Binder design against the flagellar protein FliT

A tryptophan, the only one in the target sequence, sat at one edge of the binding site on FliT, a flagellar protein from Oxalobacteraceae. Beyond it stretched a helical surface of methionines, leucines and isoleucines, interspersed with charged side chains.

Target sequence: MTSQELMTIYENVASLTDQMVGAAQSNNWTLLAKLEEKCSLQVQAIKDNDVPVVLANEQREKKVCVINKILADDRKIRDITEPRMAQLSELMKSSSSQRKLFRAYQLDHRRA

Starting binder: MSEKEEAEAKSLIKVVFSLAQLRFLLAKNFPEMPPDAKEYLEEIIEVMEFFLKFSPDEEIEEMLKKMEEEIAEYEKK

Structure prediction before any mutation:
Amino acid sequence: MTSQELMTIYENVASLTDQMVGAAQSNNWTLLAKLEEKCSLQVQAIKDNDVPVVLANEQREKKVCVINKILADDRKIRDITEPRMAQLSELMKSSSSQRKLFRAYQLDHRRA
Amino acid sequence: MSEKEEAEAKSLIKVVFSLAQLRFLLAKNFPEMPPDAKEYLEEIIEVMEFFLKFSPDEEIEEMLKKMEEEIAEYEKK
């Protein structure tokens, strides 16, 4: 894989994470999941090319800029999803507590 | 509560897991990248363990195993 092809993969990842921010902001979890799948394929391509590539100073500066964009998008997605995950966690706790109380009641009846 | 909300929670966990792996990959390939990549993965492991406590799921269990393997591989370097 050439250095130019590797840079294209990083740019593809940044494009996907940018779109993921938009999907998260719109509460479009289906689109977010689809974008994540595409992002994972690009990440695998980076993993498969874990060989040192000498980059010109301009390419290296561009790579750092693109990676900082990816990290900023990651932070935005996390900030949007964490409150929703917290809400869902509370609902899961409530549902689990109801099931545990029901099971405890059934066990008492069996011992009688 | 609802099967719909459990599916939503699982979808969100998968997204956050993939982003954590991306962050970890970037840290492995760029020493100047943020040093919190491992800490972020550990936070996601905590979320996944919480989900499994209330909703057993084979896919999430496999993701945990994969993440533990990646952390162990990173620590060898």

All structures and outcomes here were computed, so they reflect predicted interfaces and not measured affinities. The binder was a 77-residue, three-helix miniprotein. Its first helix supplied most of the interface, its second met the target around M92, and its third reached target K47. Each round made replacements in the running best binder.

Round 1 made S18→T in the first helix and was predicted to strengthen binding. Serine had hydrogen-bonded to target E36. Threonine kept that bond and also rested against target C39 and S40, suggesting that its extra methyl group filled a little space while the hydroxyl went on serving the glutamate. Further along, binder F30 gained contact with target Y10 and L55. The replacement was carried forward.

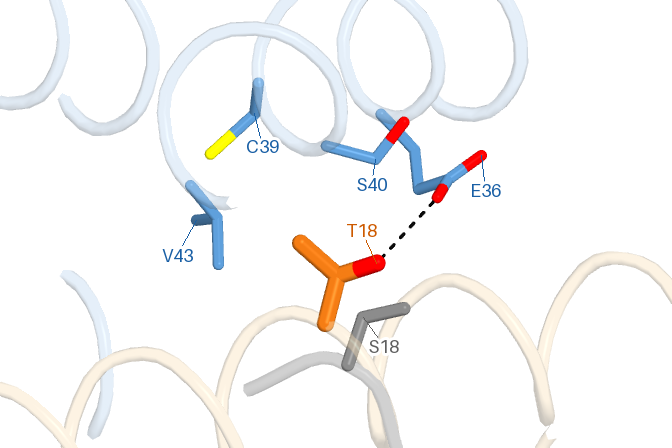
S18→T beside target E36, C39 and S40, with the old side chain gray, the new one orange and target residues blue. Each close-up shows one of several predicted models, with close polar atoms joined by dashes; the discussion ignores those that don't recur across predictions.

In round 2, R23→F/F30→W was predicted to weaken binding. Phenylalanine at first-helix position 23 still touched target L71 but could not make arginine's salt bridge to D74. In the following loop, tryptophan kept target I67 and reached V64 while giving up Y10 and L55. Either loss could have been responsible.

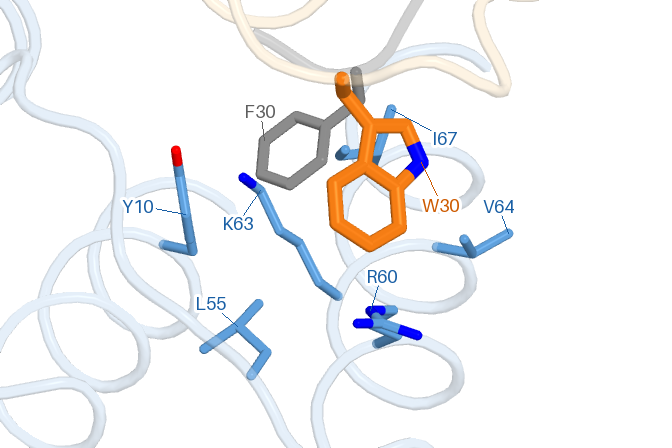
F30→W among target Y10, L55, V64 and I67.

Weaker binding was also predicted for L19→W/Q21→E, both in the first helix, in round 3. Leucine had touched target I77, whereas tryptophan also reached T17, M20 and D73 and hydrogen-bonded to D74. Glutamate turned a glancing contact with target K47 into a salt bridge. However, binder E5 and E8 lost target L88, so the bulky ring may have disturbed how the helix lay.

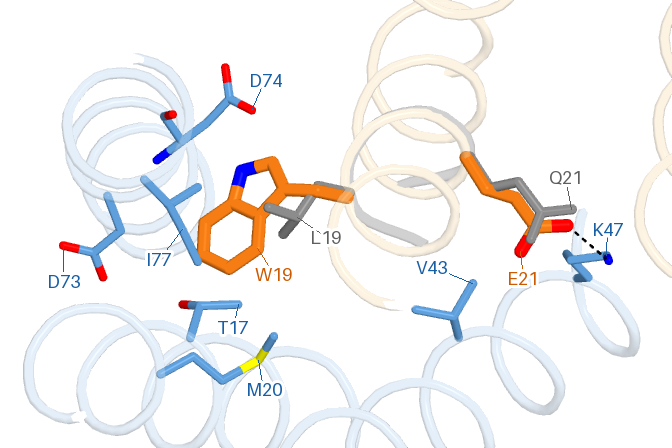
L19→W/Q21→E with target T17, M20, K47, D74 and I77.

Round 4 tried V15→W/Q21→E, which was predicted to weaken binding greatly. Valine had sat against target L32 and E36, and tryptophan added W29 and T81. The glutamate again paired with target K47, while binder L26 lost target L71. Crowding under the first helix was a plausible cause, although the presence of Q21→E in both this round and the previous one left the blame unresolved.

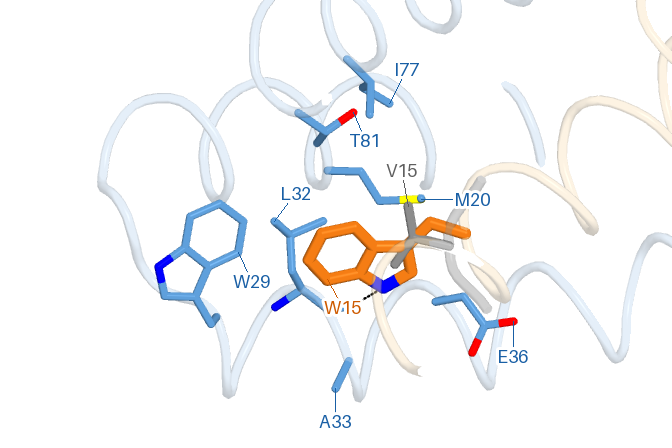
V15→W near target W29, L32, E36 and T81.

Predicted binding was essentially unchanged by K28→H/E43→D/E46→Q in round 5. The first-helix lysine had only grazed target D50, and histidine made no lasting contact. The two second-helix positions had no steady partner before or after, consistent with the neutral result. The running best stayed as it was.

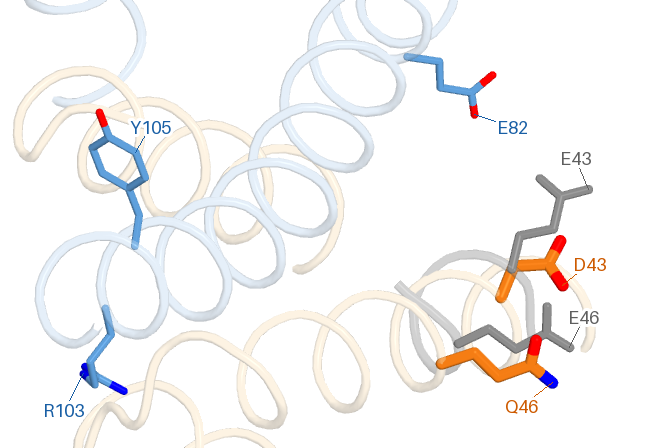
E43→D/E46→Q with target E82, R103 and Y105.

Round 6 combined L25→I/F50→V/K53→A and was predicted to strengthen binding. In the first helix, isoleucine stayed against target K47 but left I46. In the second, valine met target M92 and K93 where phenylalanine had met S89 and K93, and alanine brushed S96 and R99 where lysine had been free. Binder F54 gained a backbone hydrogen bond to target R99. Smaller side chains may have let the second helix settle, but no single replacement could be credited. All three were kept.

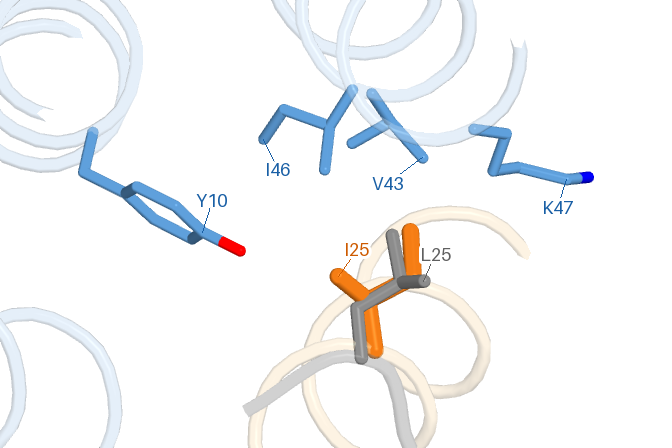
L25→I beside target V43, I46 and K47.

For round 7, I13→W/L26→Y/F54→W was predicted to weaken binding sharply. Position 13 touched target M85 with either side chain. Tyrosine at 26 retained target Y10, I67 and I70 but lost L71. Tryptophan at 54 stayed on target M92 but lost S95 and the backbone hydrogen bond to R99. Together, the larger aromatics seemed to fit poorly where hydrophobic side chains already covered the surface.

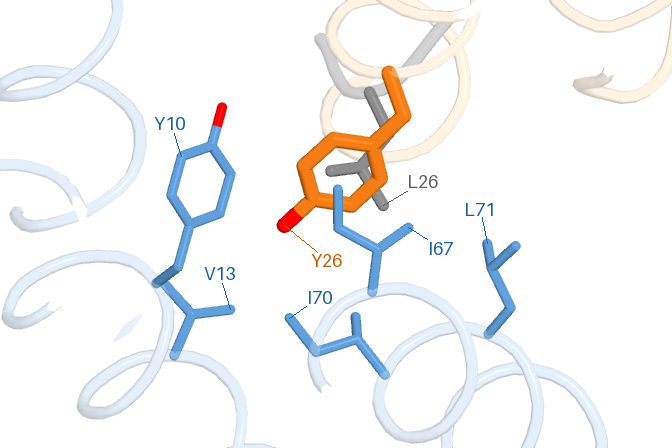
L26→Y among target Y10, I67, I70 and L71.

N29→D/E42→K, in round 8, was predicted to weaken binding. At the end of the first helix, aspartate preserved asparagine's hydrogen bond to target Y10 and traded contact with P52 for a salt bridge to K63. Position 42 remained off the interface. The new ion pair may not have repaid nearby losses, as binder F30 left target Y10 and binder R23 left target L71.

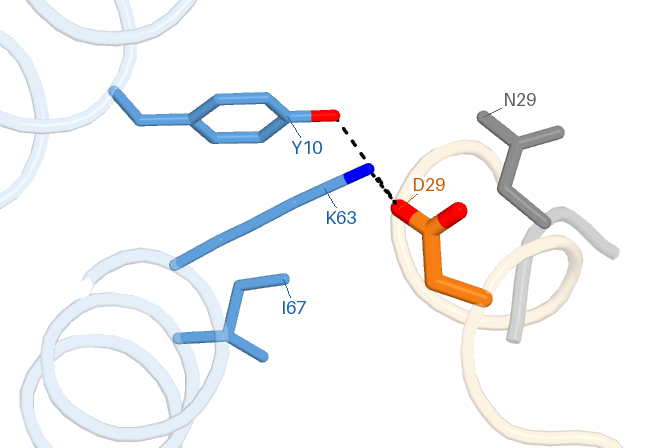
N29→D near target Y10, K63 and I67, with the old binder superimposed on the new pose.

Round 9 introduced L22→D/V47→T/K77→M, and predicted binding weakened. Leucine at 22 had occupied a hydrophobic patch formed by target V13, V43 and I70. Aspartate hydrogen-bonded to target S40 but abandoned V13 and I70 and brought its negative charge near E36. The binder shifted, and its T18 lost the hydrogen bond to target E36. The misplaced charge was the likeliest cause, though position 47 also lost target M85 and position 77 its faint contact with D50.

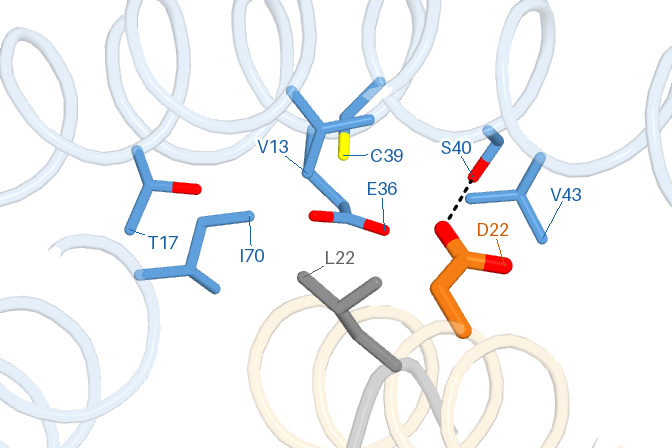
L22→D with target V13, E36, S40, V43 and I70.

A large predicted weakening of binding followed A9→S/L22→I/K28→I in round 10. Serine touched target L88 as alanine had, and position 28 lost only a marginal contact with target D50. Isoleucine at 22 kept target V13 and V43 but, like aspartate, missed I70. This hinted that leucine's shape mattered as well as its hydrophobicity, although the binder's N-terminal end also lost contacts with target R84, L88 and L91.

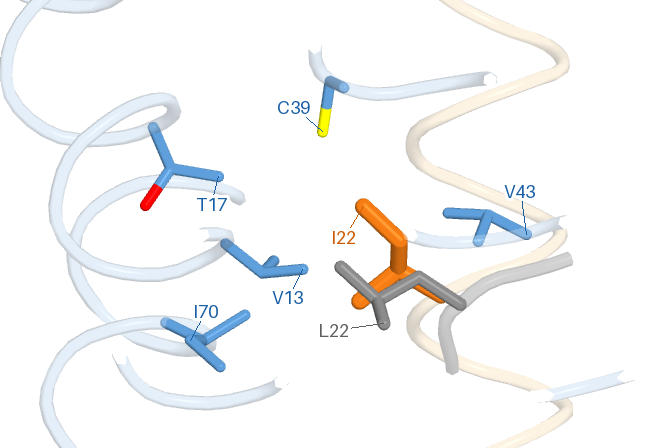
L22→I among target V13, V43 and I70.

Round 11 made N29→Q/E32→I/F54→S, a set predicted to weaken binding. Glutamine kept the hydrogen bond to target Y10 and added others to D50 and K63. Against that, loop position 32 lost its salt bridge to target R60, and serine at 54 surrendered phenylalanine's contacts with target M92, S95 and R99. The added polar bonds apparently could not compensate.

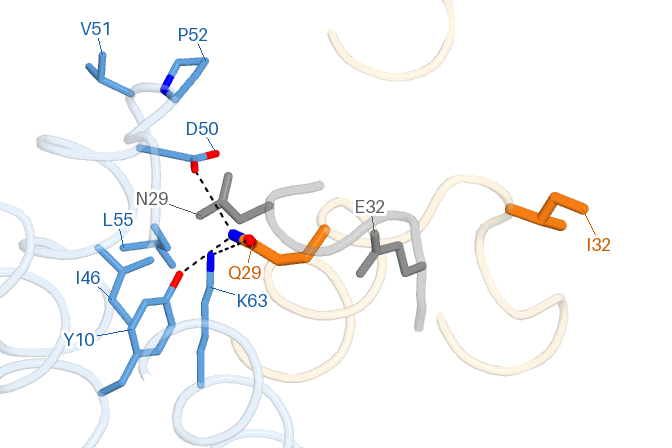
N29→Q/E32→I near target Y10, D50, L55 and K63.

In round 12, V47→F left predicted binding about the same. Valine in the second helix had touched target M85, and phenylalanine extended to L88, S89 and M92. Meanwhile, binder I13, L26 and F30 lost target M85, I70 and Y10, respectively, so gains and losses may have cancelled. The replacement was not kept.

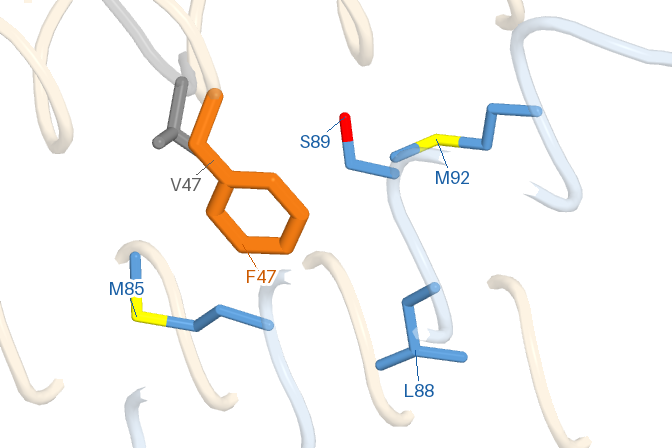
V47→F against target M85, L88, S89 and M92.

R23→S, made alone in round 13, was predicted to weaken binding. Arginine had lain against target L71 and formed a salt bridge with D74, whereas serine offered only a hydrogen bond to D74. Binder F54 also lost its backbone bond to target R99. Together with round 2, this suggested that the position needed a long, positively charged side chain.

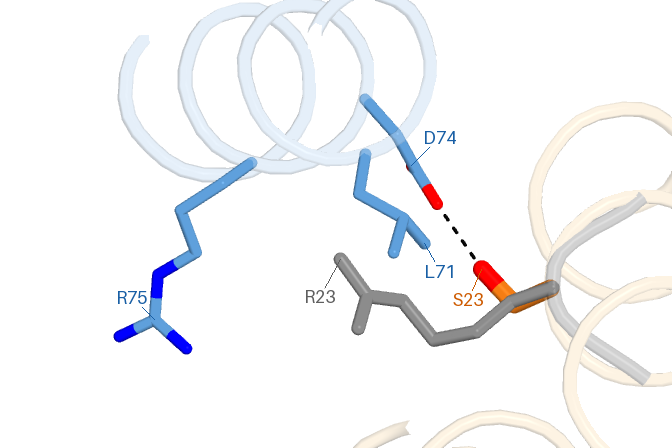
R23→S beside target L71, D74 and R75.

Round 14 brought V16→E/T18→W/A53→Y and a prediction of much weaker binding. Glutamate exchanged valine's hydrophobic contact with target M85 for a hydrogen bond to T81, close to the like charge of E82. Tryptophan spread over target E36, S40 and V43 without threonine's hydrogen bond to E36, and tyrosine found no steady partner. Repulsion and the loss of a small hydroxyl-bearing residue could both have contributed.

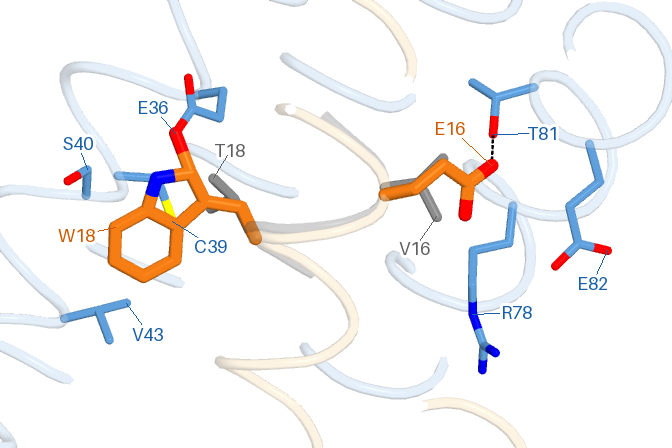
V16→E/T18→W with target E36, S40, V43, T81 and E82.

In round 15, E8→L/L26→I was predicted to strengthen binding. Leucine near the start of the first helix gave up glutamate's salt bridge to target R84 but still touched R84 and L88 and added W29, which binder L12 also regained. Isoleucine at 26 kept target I67 and L71 while releasing Y10 and I70, and binder Q21 gained a hydrogen bond to target K47. Better nonpolar cover of the tryptophan was a reasonable explanation, though neither replacement was tested alone. Both joined the running best.

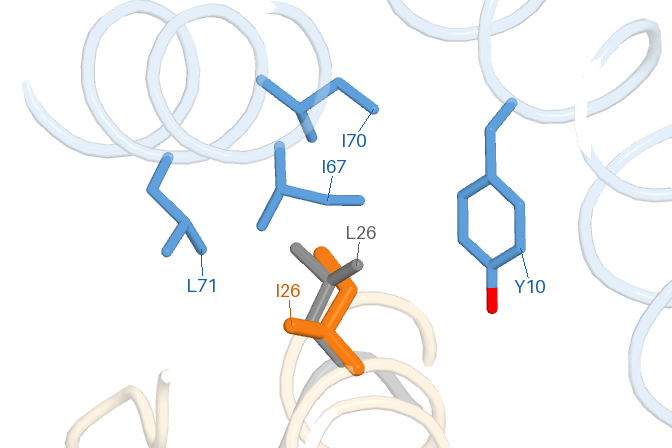
L26→I among target Y10, I67, I70 and L71.

Round 16 tested L12→I/D36→K, which was predicted to weaken binding severely. Isoleucine touched target W29, T81, R84 and M85, just as leucine had, and loop position 36 had no stable contact in either form. Binder L8 lost target R84, but the contacts did not explain so large an effect.

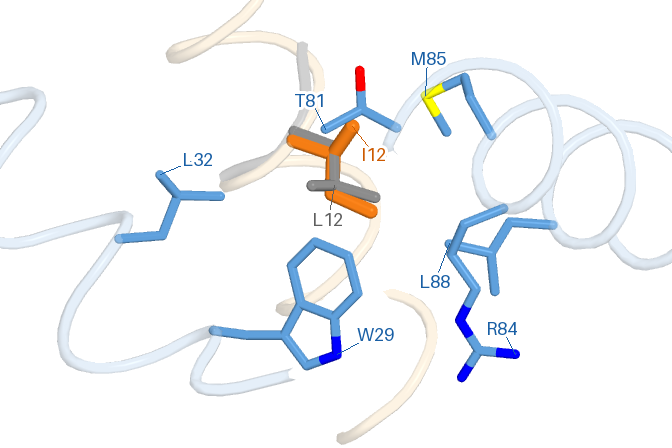
L12→I surrounded by target W29, T81, R84 and M85.

With M67→S in round 17, binding was predicted to weaken. Neither side chain at this third-helix position held any contact with the target. Methionine may have supported the binder's own fold, an indirect role that would fit distant changes such as the lost hydrogen bond between binder N29 and target Y10.

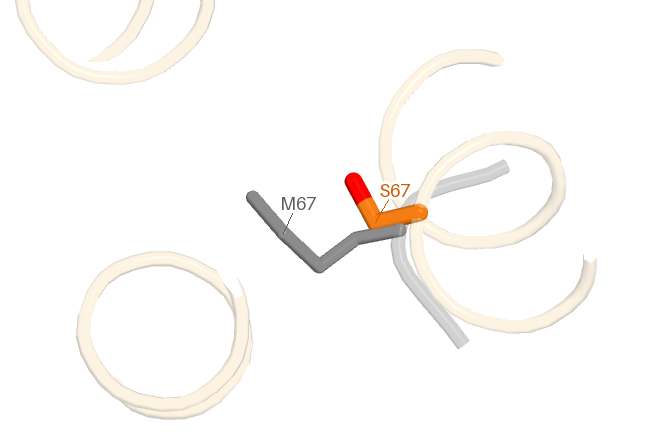
M67→S, with no target residue near enough to be drawn.

Round 18 applied E5→Q/M33→F/F54→V and was predicted to weaken binding. Glutamine only skimmed target L88, against which glutamate had rested. In the loop, phenylalanine kept methionine's contacts with target V64 and I67 and added N68 and L71, but both it and binder F30 lost target L55. Valine at 54 touched target M92 and made a backbone hydrogen bond to R99, without the ring's packing against S95 and R99. Any of these losses might have mattered.

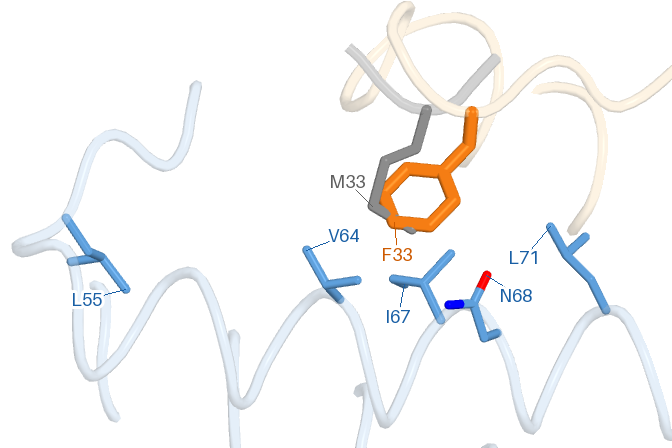
M33→F near target L55, V64, I67, N68 and L71.

The best design overall came from round 15. It carried E8→L/S18→T/L25→I/L26→I/F50→V/K53→A and was predicted to bind far more strongly than the start, with a confidently modelled interface.

Final binder: MSEKEEALAKSLIKVVFTLAQLRFIIAKNFPEMPPDAKEYLEEIIEVMEVFLAFSPDEEIEEMLKKMEEEIAEYEKK

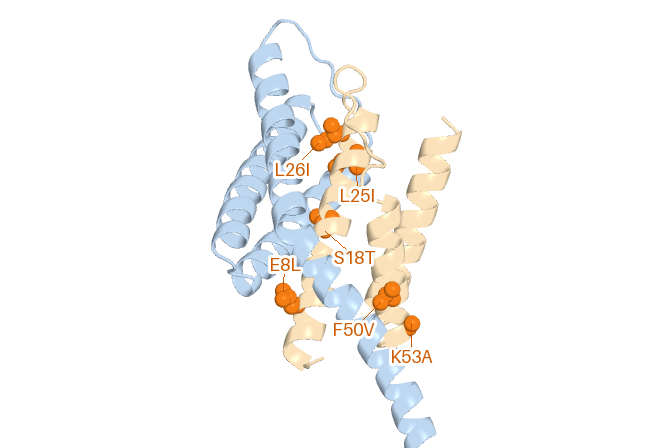
The whole final complex, with the target pale blue, the binder pale orange and side chains that differ from the start as orange spheres.

The predictions favored a first helix lined with medium-sized aliphatic side chains: L8 and L12 at target W29, V15 at target L32, L19 at target I77, L22 between target V13, V43 and I70, I25 at target I46 and K47, and I26 at target I67 and L71. Within that face, single replacements supported threonine at 18, hydrogen-bonding to target E36, and arginine at 23, pairing with target D74. Beyond it, the preferred design used loop residues F30 and M33 around target L55 and I67, and a compact V50 with an aromatic F54 at target M92. Binder M67 appeared worth keeping despite lying off the interface.

The predictions disfavored designs with large aromatics along the first helix, acidic residues near target E36 or E82, isoleucine in place of binder L12 or L22, or any tested substitute for binder F54, although these lessons came from combined replacements. Additional contacts alone were a poor guide, since larger side chains and new salt bridges often appeared without any gain in predicted binding.